The target is the DUF3421 domain-containing protein from Calicophoron daubneyi, or possibly one domain of it.

Target sequence: MGLTWESDSDGHVPDNAISVGDGVYVARMRQSGDLIPGKVVPDNDKAYCCYGGREYEHTRYEVLCNEGSRRYDWVADSDGHVPDDAVEAGRSSQGDKIYIARSRINGEPVVGKVQDGLDCAYFPYGGEEHVKTNYEVLVTRD

Starting antibody Fv, with each chain numbered sequentially: VH: EVQLQQSGPELVQPGASVKISCKTSGYDFTRYWMHWVKQSHGKSLEWIGGIHPKFDFISYKQSFKDKATLTVDKSSSTAYMELNSLTSEDSAVYYCATKKLKYWGQGTLVTVSA VL: DILLTQSPAILSVSPGERVSFSCRASQSIDIDLHWFQQRINGSPRLLIEYATKLASGIPSRFSGSGSGTDFTLTINSVESEDIADYYCQQSDQFPWTFGSGTKLEIK

The predicted pose of the binder on its target:
């Protein structure tokens, strides 16, 4: 098996966790009825996601891990679009699929979401939900 | 074809309020942010803020946070901006724009007179 | 807020000349820089998105280049209908911001 979601807490990440650099890893967590990808920052003992204009802190979450040498990549996309092989990380309470996005804010790597039916990617940073029209999406290769 | 049709020009007195409409057609209104932009005579463009119709998620430039109020009516695919406590500094053309500023309304002239 | 500085304020050229417009950002915005044309009494018109991508329906004489903090819009051979104000705009983060504009005049 390639990519897996592993439970963890309090800033911990399992072996083979997928990093986006600078001690930031890919996570997902439930917020307001949605299952939302975001980031875990071990140095802060917390994970983060965004919803409704705000950043939310979580001490329990799932971390994306590559236990089998499954090929994956980060592919540029824009305007709410995702490539065909994009990893589905979660769903909104309305059933919309949610995919994993990364970008940089003030030079710092961030992980957030692109949701079906919306036109932007959304990132947790600095207590707020940040909106970007250009981003990279996690895809599987093969 | 995407169209954004704004309400007509407004001549108002200082201290009054105005509500500008932006009626849309030709695309999925609920998928895209609607943005509002101010252009004072002889000056550059200034982003006021945006609203996402699906979640009523709103972001304002700080200088407009107490000046402008953005709303939407999904049933009519129409966005609104209300400007309050008008002064001569608010005299400008105001635009709505969507799809990452690709499609623009025709502009609404607001003139604040003594 | 991210400041966009456009230079020069006015470009005055003859028809057929190549002209370039400069836009500098106060911090890196990667490729999240867009160019607009505004003719007198008109709404802004998107020319270039994401620094280099020509928008639909825009003539191929327009092109864009740059990334990070320094960006350029180029008109390869200026035509009389290109008389307008030109603005850059960043979408890296809210609040979105515009440059002060460059006015293109034809001699």
């Amino acid at each position: 098996m390639g990519l897996t979601w592993e439970s963890d807490s309090d800033g911990h990440v399992p072996d083979n966790a997928i990093s986006v650099g600078d001690g930031v890893y890919v996570a997902r967590m439930r917020q307001s009825g949605d299952l939302i990808p975001g980031k875990v920052v071990p140095d802060n003992d917390k994970a983060y996601c965004c919803y409704g204009g705000r950043e939310y802190e979580h001490t329990r979450y799932e971390v994306l891990c590559n236990e089998g040498s499954r090929r994956y990549d980060w592919v540029a996309d824009s305007d709410g679009h995702v490539p065909d092989d994009a990893v589905e990380a979660g769903r909104s309470s309305q059933g919309d699929k949610i995919y994993i996005a990364r970008s940089r804010i003030n030079g710092e790597p961030v992980v957030g979401k692109v949701q079906d039916g919306l036109d932007c990617a959304y990132f947790p940073y600095g207590g707020e939900e940040h909106v970007k029209t250009n981003y990279e999406v996690l895809v599987t290769r093969d | 074809e995407v169209q954004l049709q704004q309400s007509g020009p407004e001549l108002v007195q200082p201290g009054a309020s105005v509500k500008i409409s932006c009626k849309t057609s030709g695309y999925d209104f609920t998928r895209y942010w609607m943005h509002w932009v101010k252009q004072s005579h002889g000056k550059s463009l200034e982003w006021i803020g945006g609203i996402h119709p699906k979640f009523d998620f709103i972001s304002y430039k700080q200088s407009f946070k107490d000046k402008a109020t953005l709303t939407v009516d999904k049933s009519s695919s129409t966005a609104y901006m209300e400007l309050n406590s008008l002064t001569s500094e608010d005299s400008a053309v105001y635009y709505c724009a969507t799809k990452k500023l690709k499609y623009w309304g025709q502009g609404t002239l607001v003139t604040v007179s003594a | 807020d991210i400041l966009l500085t456009q230079s020069p304020a006015i470009l005055s050229v003859s028809p057929g000349e190549r002209v370039s417009f400069s836009c500098r950002a106060s911090q890196s915005i990667d490729i999240d820089l867009h160019w607009f044309q505004q003719r007198i009494n008109g709404s802004p018109r998107l020319l270039i998105e994401y620094a280099t991508k020509l928008a639909s329906g825009i003539p191929s004489r327009f092109s864009g280049s740059g990334s990070g903090t320094d960006f350029t819009l180029t008109i390869n051979s200026v035509e009389s209908e290109d008389i307008a104000d030109y603005y850059c705009q960043q979408s890296d983060q809210f609040p979105w911001t515009f440059g002060s504009g460059t006015k293109l005049e034809i001699k």

All structures and binding effects described here are computed predictions, and none is an experimental measurement.

## Design 1: heavy position 32

The first edit is Y to W at heavy position 32, in CDR-H1, where the tyrosine rests against the target's D119. The modelled interface deteriorates. Tryptophan still touches D119, but neighbouring heavy R31 loses its packing against target L118. The larger ring may disturb the loop while adding nothing useful, so the starting design remains the current lead.

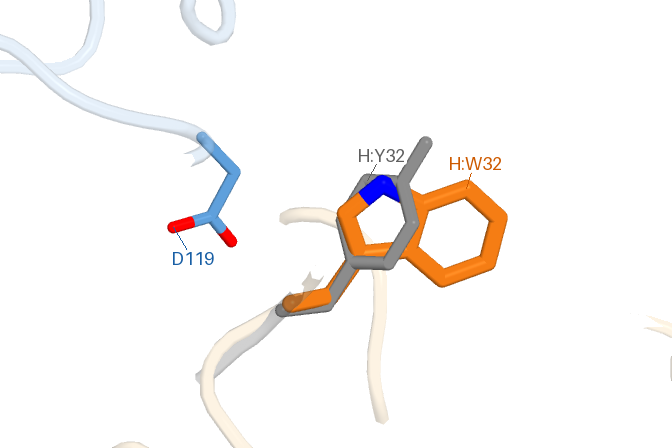
Heavy Y to W at position 32 beside D119, with the old side chain gray, the new one orange and the target blue. Only one of the repeated predictions is pictured each time, with dashes for its possible hydrogen bonds; the description keeps to bonds found in a majority of the models.

## Design 2: light position 92

Light D92, in CDR-L3, forms a salt bridge with target K132 and also hydrogen bonds to it through its own backbone. Changing D to W at position 92 is predicted to impair binding severely. The variant has no reliable placement on the target. A likely cause is that a bulky, neutral ring leaves the lysine without its charge partner.

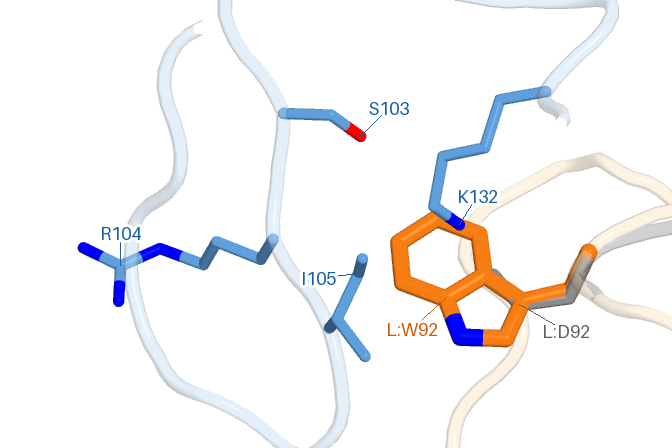
Light D to W at position 92, overlaid on the earlier pose near target S103, R104, I105 and K132.

## Design 3: light position 91

Next door, light S91 only grazes target T133. With S to N at position 91, the modelled interface deteriorates sharply, and the complex can no longer be placed with confidence. So faint a contact does not explain the loss, though there may be too little room for asparagine's longer side chain.

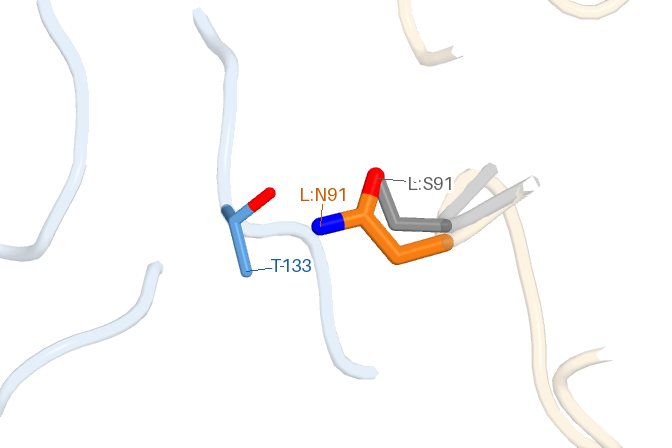
Light S to N at position 91, overlaid on the earlier pose beside target T133.

## Design 4: heavy position 52

In CDR-H2, heavy H52 hydrogen bonds to target D119. The edit, H to M at position 52, is predicted to improve binding, and this design becomes the current lead.

Methionine lightly brushes target L118 and Y122, while heavy R31 gains a hydrogen bond to the backbone of target G117. Heavy W33 loses its backbone bond to D119, heavy K54 its packing on L118, and light Q27 its bond to target N106. These contacts do not clearly explain the gain, but a flexible, nonpolar side chain may suit the space between leucine and tyrosine.

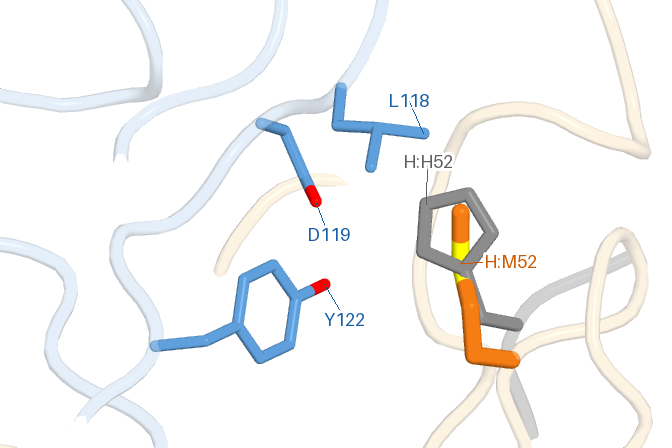
Heavy H to M at position 52, with target L118, D119 and Y122.

## Design 5: light position 32

Light D32, in CDR-L1, lies against target N134 and hydrogen bonds to it. After D to M at position 32, the modelled interface deteriorates badly, with no dependable binding arrangement. Methionine is longer than aspartate and a poor hydrogen-bond partner, and either difference could spoil the fit to the asparagine.

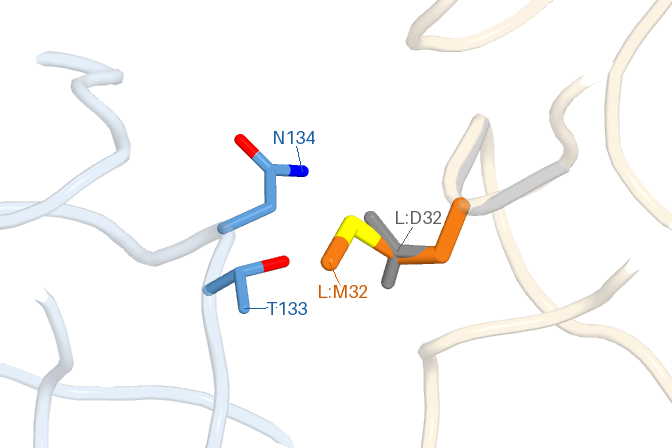
Light D to M at position 32, overlaid on the earlier pose near target T133 and N134.

## Design 6: light position 93

This design changes Q to K at light position 93, where the CDR-L3 glutamine makes only glancing contact with target N106. The edit is predicted to impair binding greatly, and the antibody's placement becomes uncertain. The old contact offers little explanation. One possibility is that a positive charge beside light D92 interferes with its pairing to target K132.

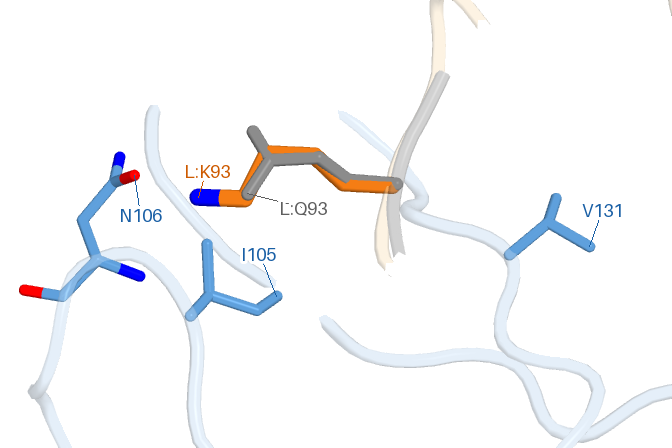
Light Q to K at position 93, overlaid on the earlier pose near target I105, N106 and V131.

## Design 7: light position 94

Light F94, also in CDR-L3, presses its ring against target V131. With F to L at position 94, the modelled interface deteriorates substantially, and no trustworthy pose emerges. Both side chains are hydrophobic, which suggests that covering this valine depends on the reach or flat shape of the ring as well.

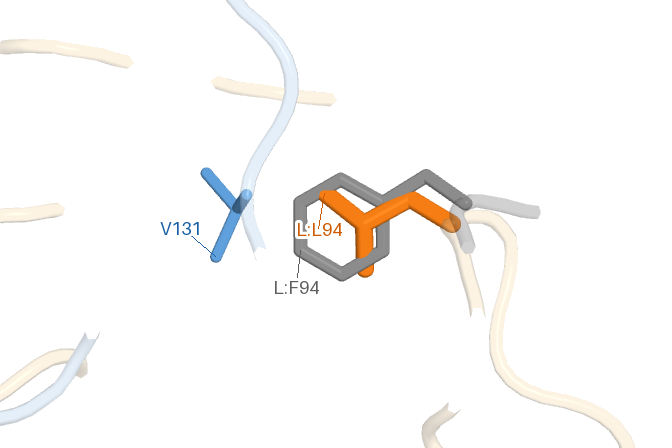
Light F to L at position 94, with target V131.

## Design 8: light position 32

Here the edit is D to Y at light position 32, replacing the aspartate that touches and hydrogen bonds to target N134. It is predicted to impair binding heavily, leaving the docking unresolved. Tyrosine can hydrogen bond, but its hydroxyl sits at the far end of a large ring, probably beyond the spot that aspartate serves.

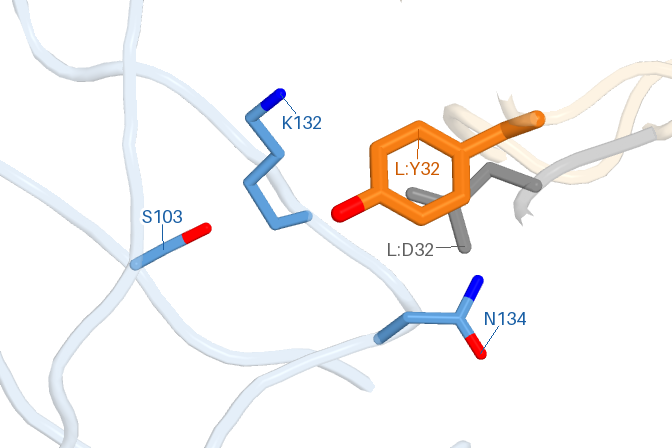
Light D to Y at position 32, overlaid on or replacing the original side chain near target S103, K132 and N134.

## Design 9: light position 32

D to E at light position 32 keeps the charge of the residue facing target N134 and adds one methylene. The modelled interface deteriorates sharply.

Glutamate still packs against N134, but its hydrogen bonds go to that residue's backbone and to target T133. Elsewhere, heavy F57 loses contact with target V131. Methionine, tyrosine and glutamate are all longer than aspartate, so a short side chain seems important here, and charge alone is not enough.

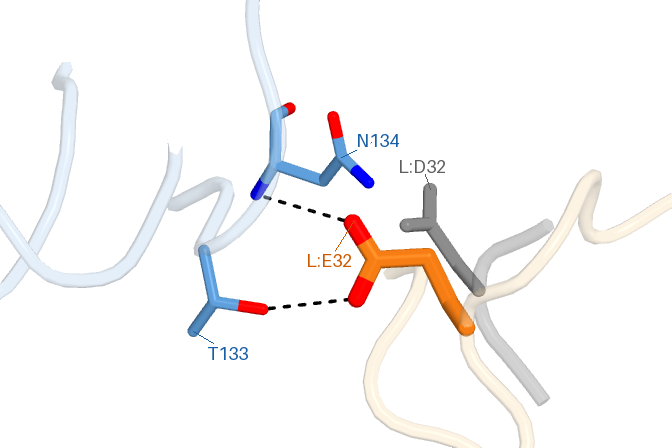
Light D to E at position 32, with target T133 and N134.

## Design 10: heavy position 100

Heavy K100, in CDR-H3, forms a salt bridge with target D79 and packs against D79 and T133. Changing K to R at position 100 is predicted to improve binding, and the new current lead carries both M52 and R100.

Arginine keeps the salt bridge and the T133 contact. Heavy W33 regains its backbone hydrogen bond to target D119, and light W96 now packs against T133. The benefit may come from these neighbours settling into place, since lysine already supplied the charge.

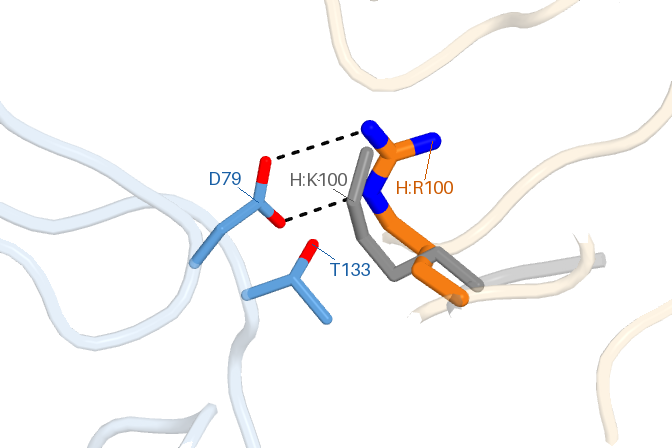
Heavy K to R at position 100, with target D79 and T133.

## Design 11: heavy position 100

The next edit is R to W at heavy position 100, replacing the arginine that pairs with target D79 and touches T133. The modelled interface deteriorates severely.

Tryptophan hydrogen bonds to target D119 and packs against C120, V131, K132 and T133, but the antibody shifts. Light Q27 gains contact with target N106, and light D32 forms a salt bridge with K132. Meanwhile, heavy W33 loses its backbone bond to D119, and heavy F57 pulls away from G53 and V131. The ring probably makes room for itself at the expense of the surrounding fit.

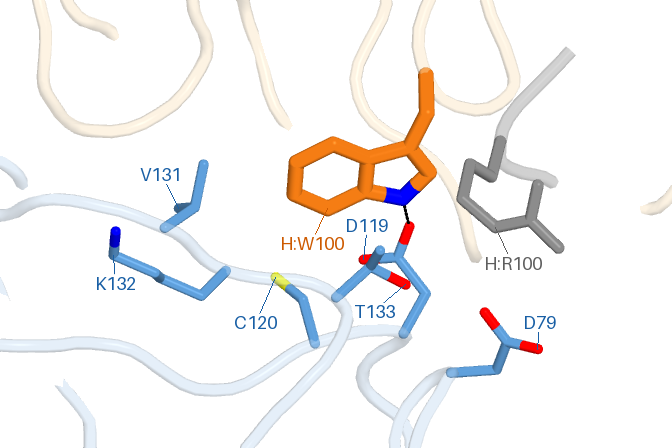
Heavy R to W at position 100, with target D79, D119, C120, V131, K132 and T133.

## Design 12: heavy position 57

Heavy F57, in CDR-H2, lies across target G53, Y122, E129 and V131. Adding a hydroxyl, with F to Y at position 57, is predicted to impair binding. Tyrosine retains G53 and Y122 and hydrogen bonds to the backbone of E129, but no longer packs against E129 or V131. The new bond apparently fails to repay the lost packing.

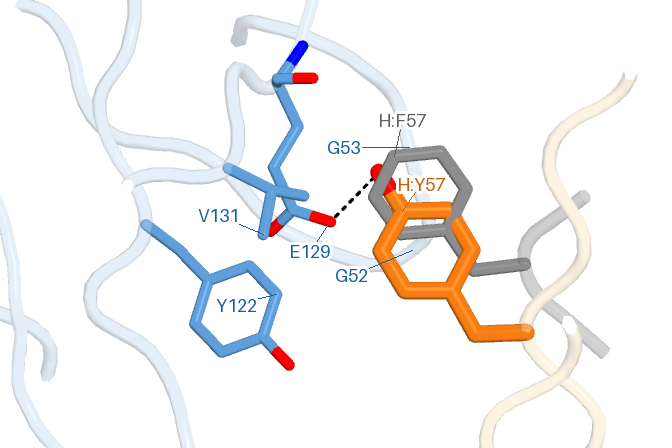
Heavy F to Y at position 57, with target G52, G53, Y122, E129 and V131.

## Design 13: heavy position 54

In the current lead, heavy K54 of CDR-H2 hydrogen bonds to target Q94. With K to L at position 54, the modelled interface improves. Leucine packs against target L118, and this nonpolar pairing is plausibly worth more than a hydrogen bond from a flexible lysine. L54 joins M52 and R100 in the current lead.

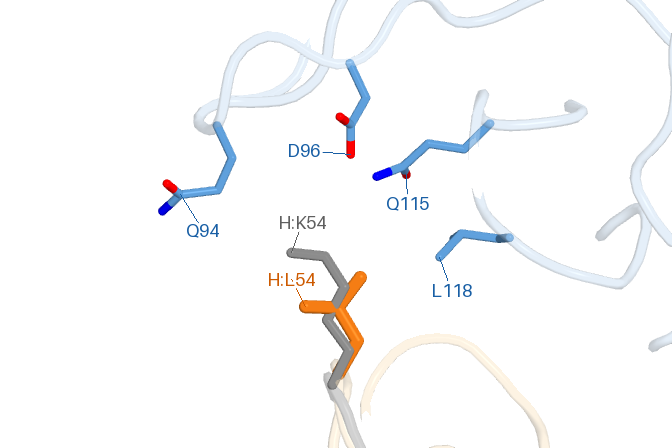
Heavy K to L at position 54, with target Q94, D96, Q115 and L118.

## Design 14: light position 50

Light Y50, in CDR-L2, packs against target S78, D79 and N134, and hydrogen bonds to D79 and to both the side chain and backbone of T133. The edit, Y to I at position 50, is predicted to impair binding. Isoleucine makes no lasting contact with the target, probably because it lacks both the reach and the hydroxyl needed on this polar surface.

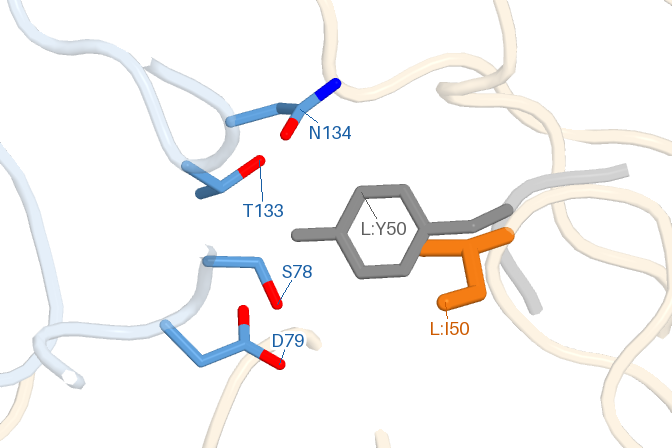
Light Y to I at position 50, with target S78, D79, T133 and N134.

## Design 15: heavy position 100

R to G at heavy position 100 removes the side chain that bridges to target D79 and rests on T133. The modelled interface is rated about the same, and the current lead keeps its arginine.

Glycine has no persistent target contact, so the salt bridge appears dispensable. The contacts do not explain why glycine matches arginine when lysine trailed it in an earlier lead. Still, this site seems to tolerate empty space much better than tryptophan's bulk.

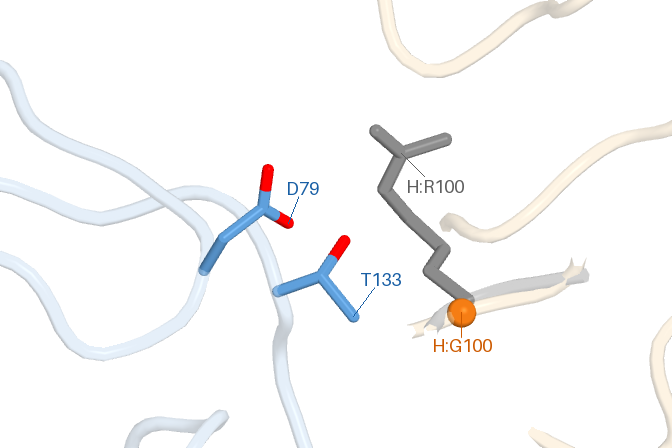
Heavy R to G at position 100, with target D79 and T133.

## Design 16: light position 50

This design changes Y to R at light position 50, where tyrosine contacts target S78, D79, T133 and N134. The modelled interface deteriorates. Arginine forms a salt bridge with D79 and both packs against and hydrogen bonds to S78, but leaves T133 and N134 behind. Together with the isoleucine result, this suggests that tyrosine's value lies in spanning both target segments.

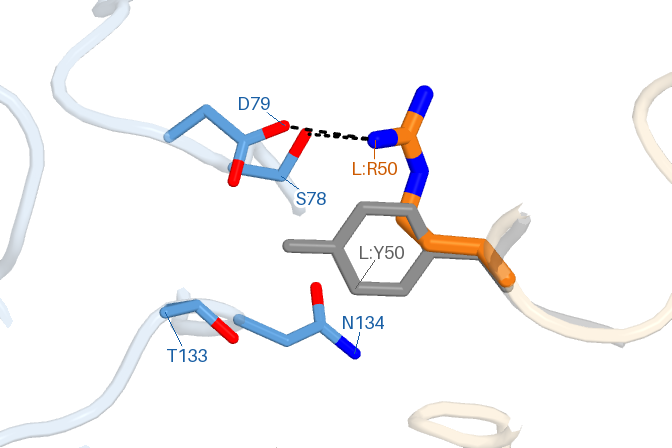
Light Y to R at position 50, with target S78, D79, T133 and N134.

## Design 17: heavy position 31

Heavy R31, in CDR-H1, now forms a salt bridge with target D96, hydrogen bonds to the backbone of D116, and lies along G117 and L118. Changing R to S at position 31 is predicted to impair binding drastically, and no convincing pose remains. Serine is short and uncharged, so it probably cannot replace arginine's hold on this region.

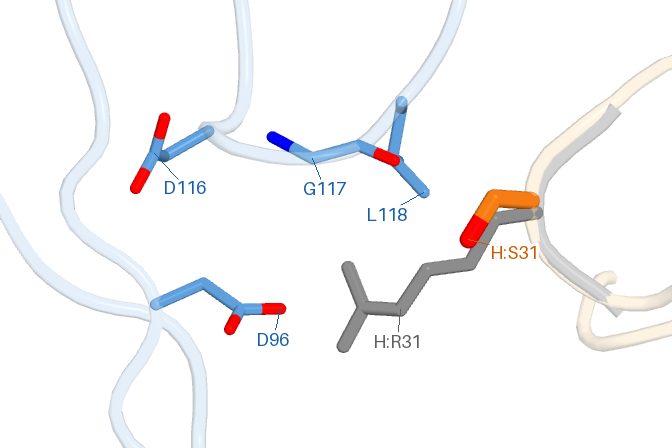
Heavy R to S at position 31, overlaid on the earlier pose near target D96, D116, G117 and L118.

## The final design

The best overall is design 13, with H to M at position 52, K to L at position 54 and K to R at position 100, all on the heavy chain. It is predicted to bind far better than the starting antibody, and its interface is modelled with confidence.

Final sequence: VH: EVQLQQSGPELVQPGASVKISCKTSGYDFTRYWMHWVKQSHGKSLEWIGGIMPLFDFISYKQSFKDKATLTVDKSSSTAYMELNSLTSEDSAVYYCATKRLKYWGQGTLVTVSA VL: DILLTQSPAILSVSPGERVSFSCRASQSIDIDLHWFQQRINGSPRLLIEYATKLASGIPSRFSGSGSGTDFTLTINSVESEDIADYYCQQSDQFPWTFGSGTKLEIK

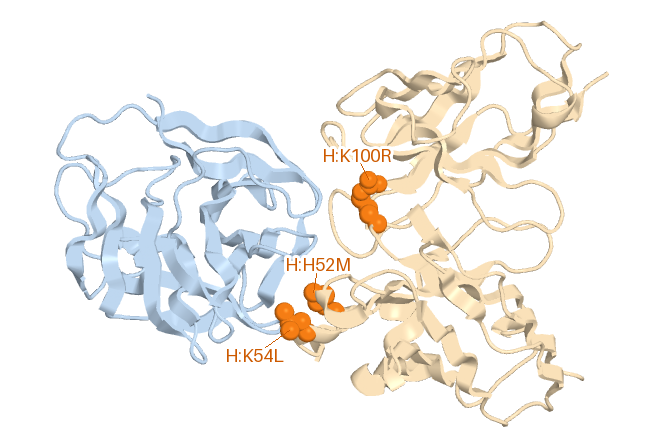
The final complex, with the target pale blue, the binder pale orange and the side chains changed from the start as orange spheres.

## What this target wants

The predictions favor nonpolar side chains around target L118, supplied by heavy M52, L54 and F55, with heavy R31 reaching alongside to target D96 and D116. They also favor aromatic cover over target Y122 and V131. Heavy W33 and F57 touch both, and light F94 adds to the packing on V131. Heavy W33 and F55 were never varied, so their roles rest on the modelled contacts alone.

Along target K132 to N134, the predictions favor closely fitted polar groups on the light chain: D92 for K132, a small S91 beside T133, a short D32 for N134, and Y50 linking this strand to S78 and D79. At heavy position 100, arginine is preferred to lysine, though glycine serves about as well as arginine.

The predictions argue against extra bulk at heavy positions 32 and 100 or light positions 32, 91 and 92, and against lysine at light position 93. They also discourage shortening heavy R31, replacing the rings of light Y50 and F94, or adding a hydroxyl to heavy F57. On this surface, a new hydrogen bond or salt bridge is not expected to help if it costs the surrounding fit.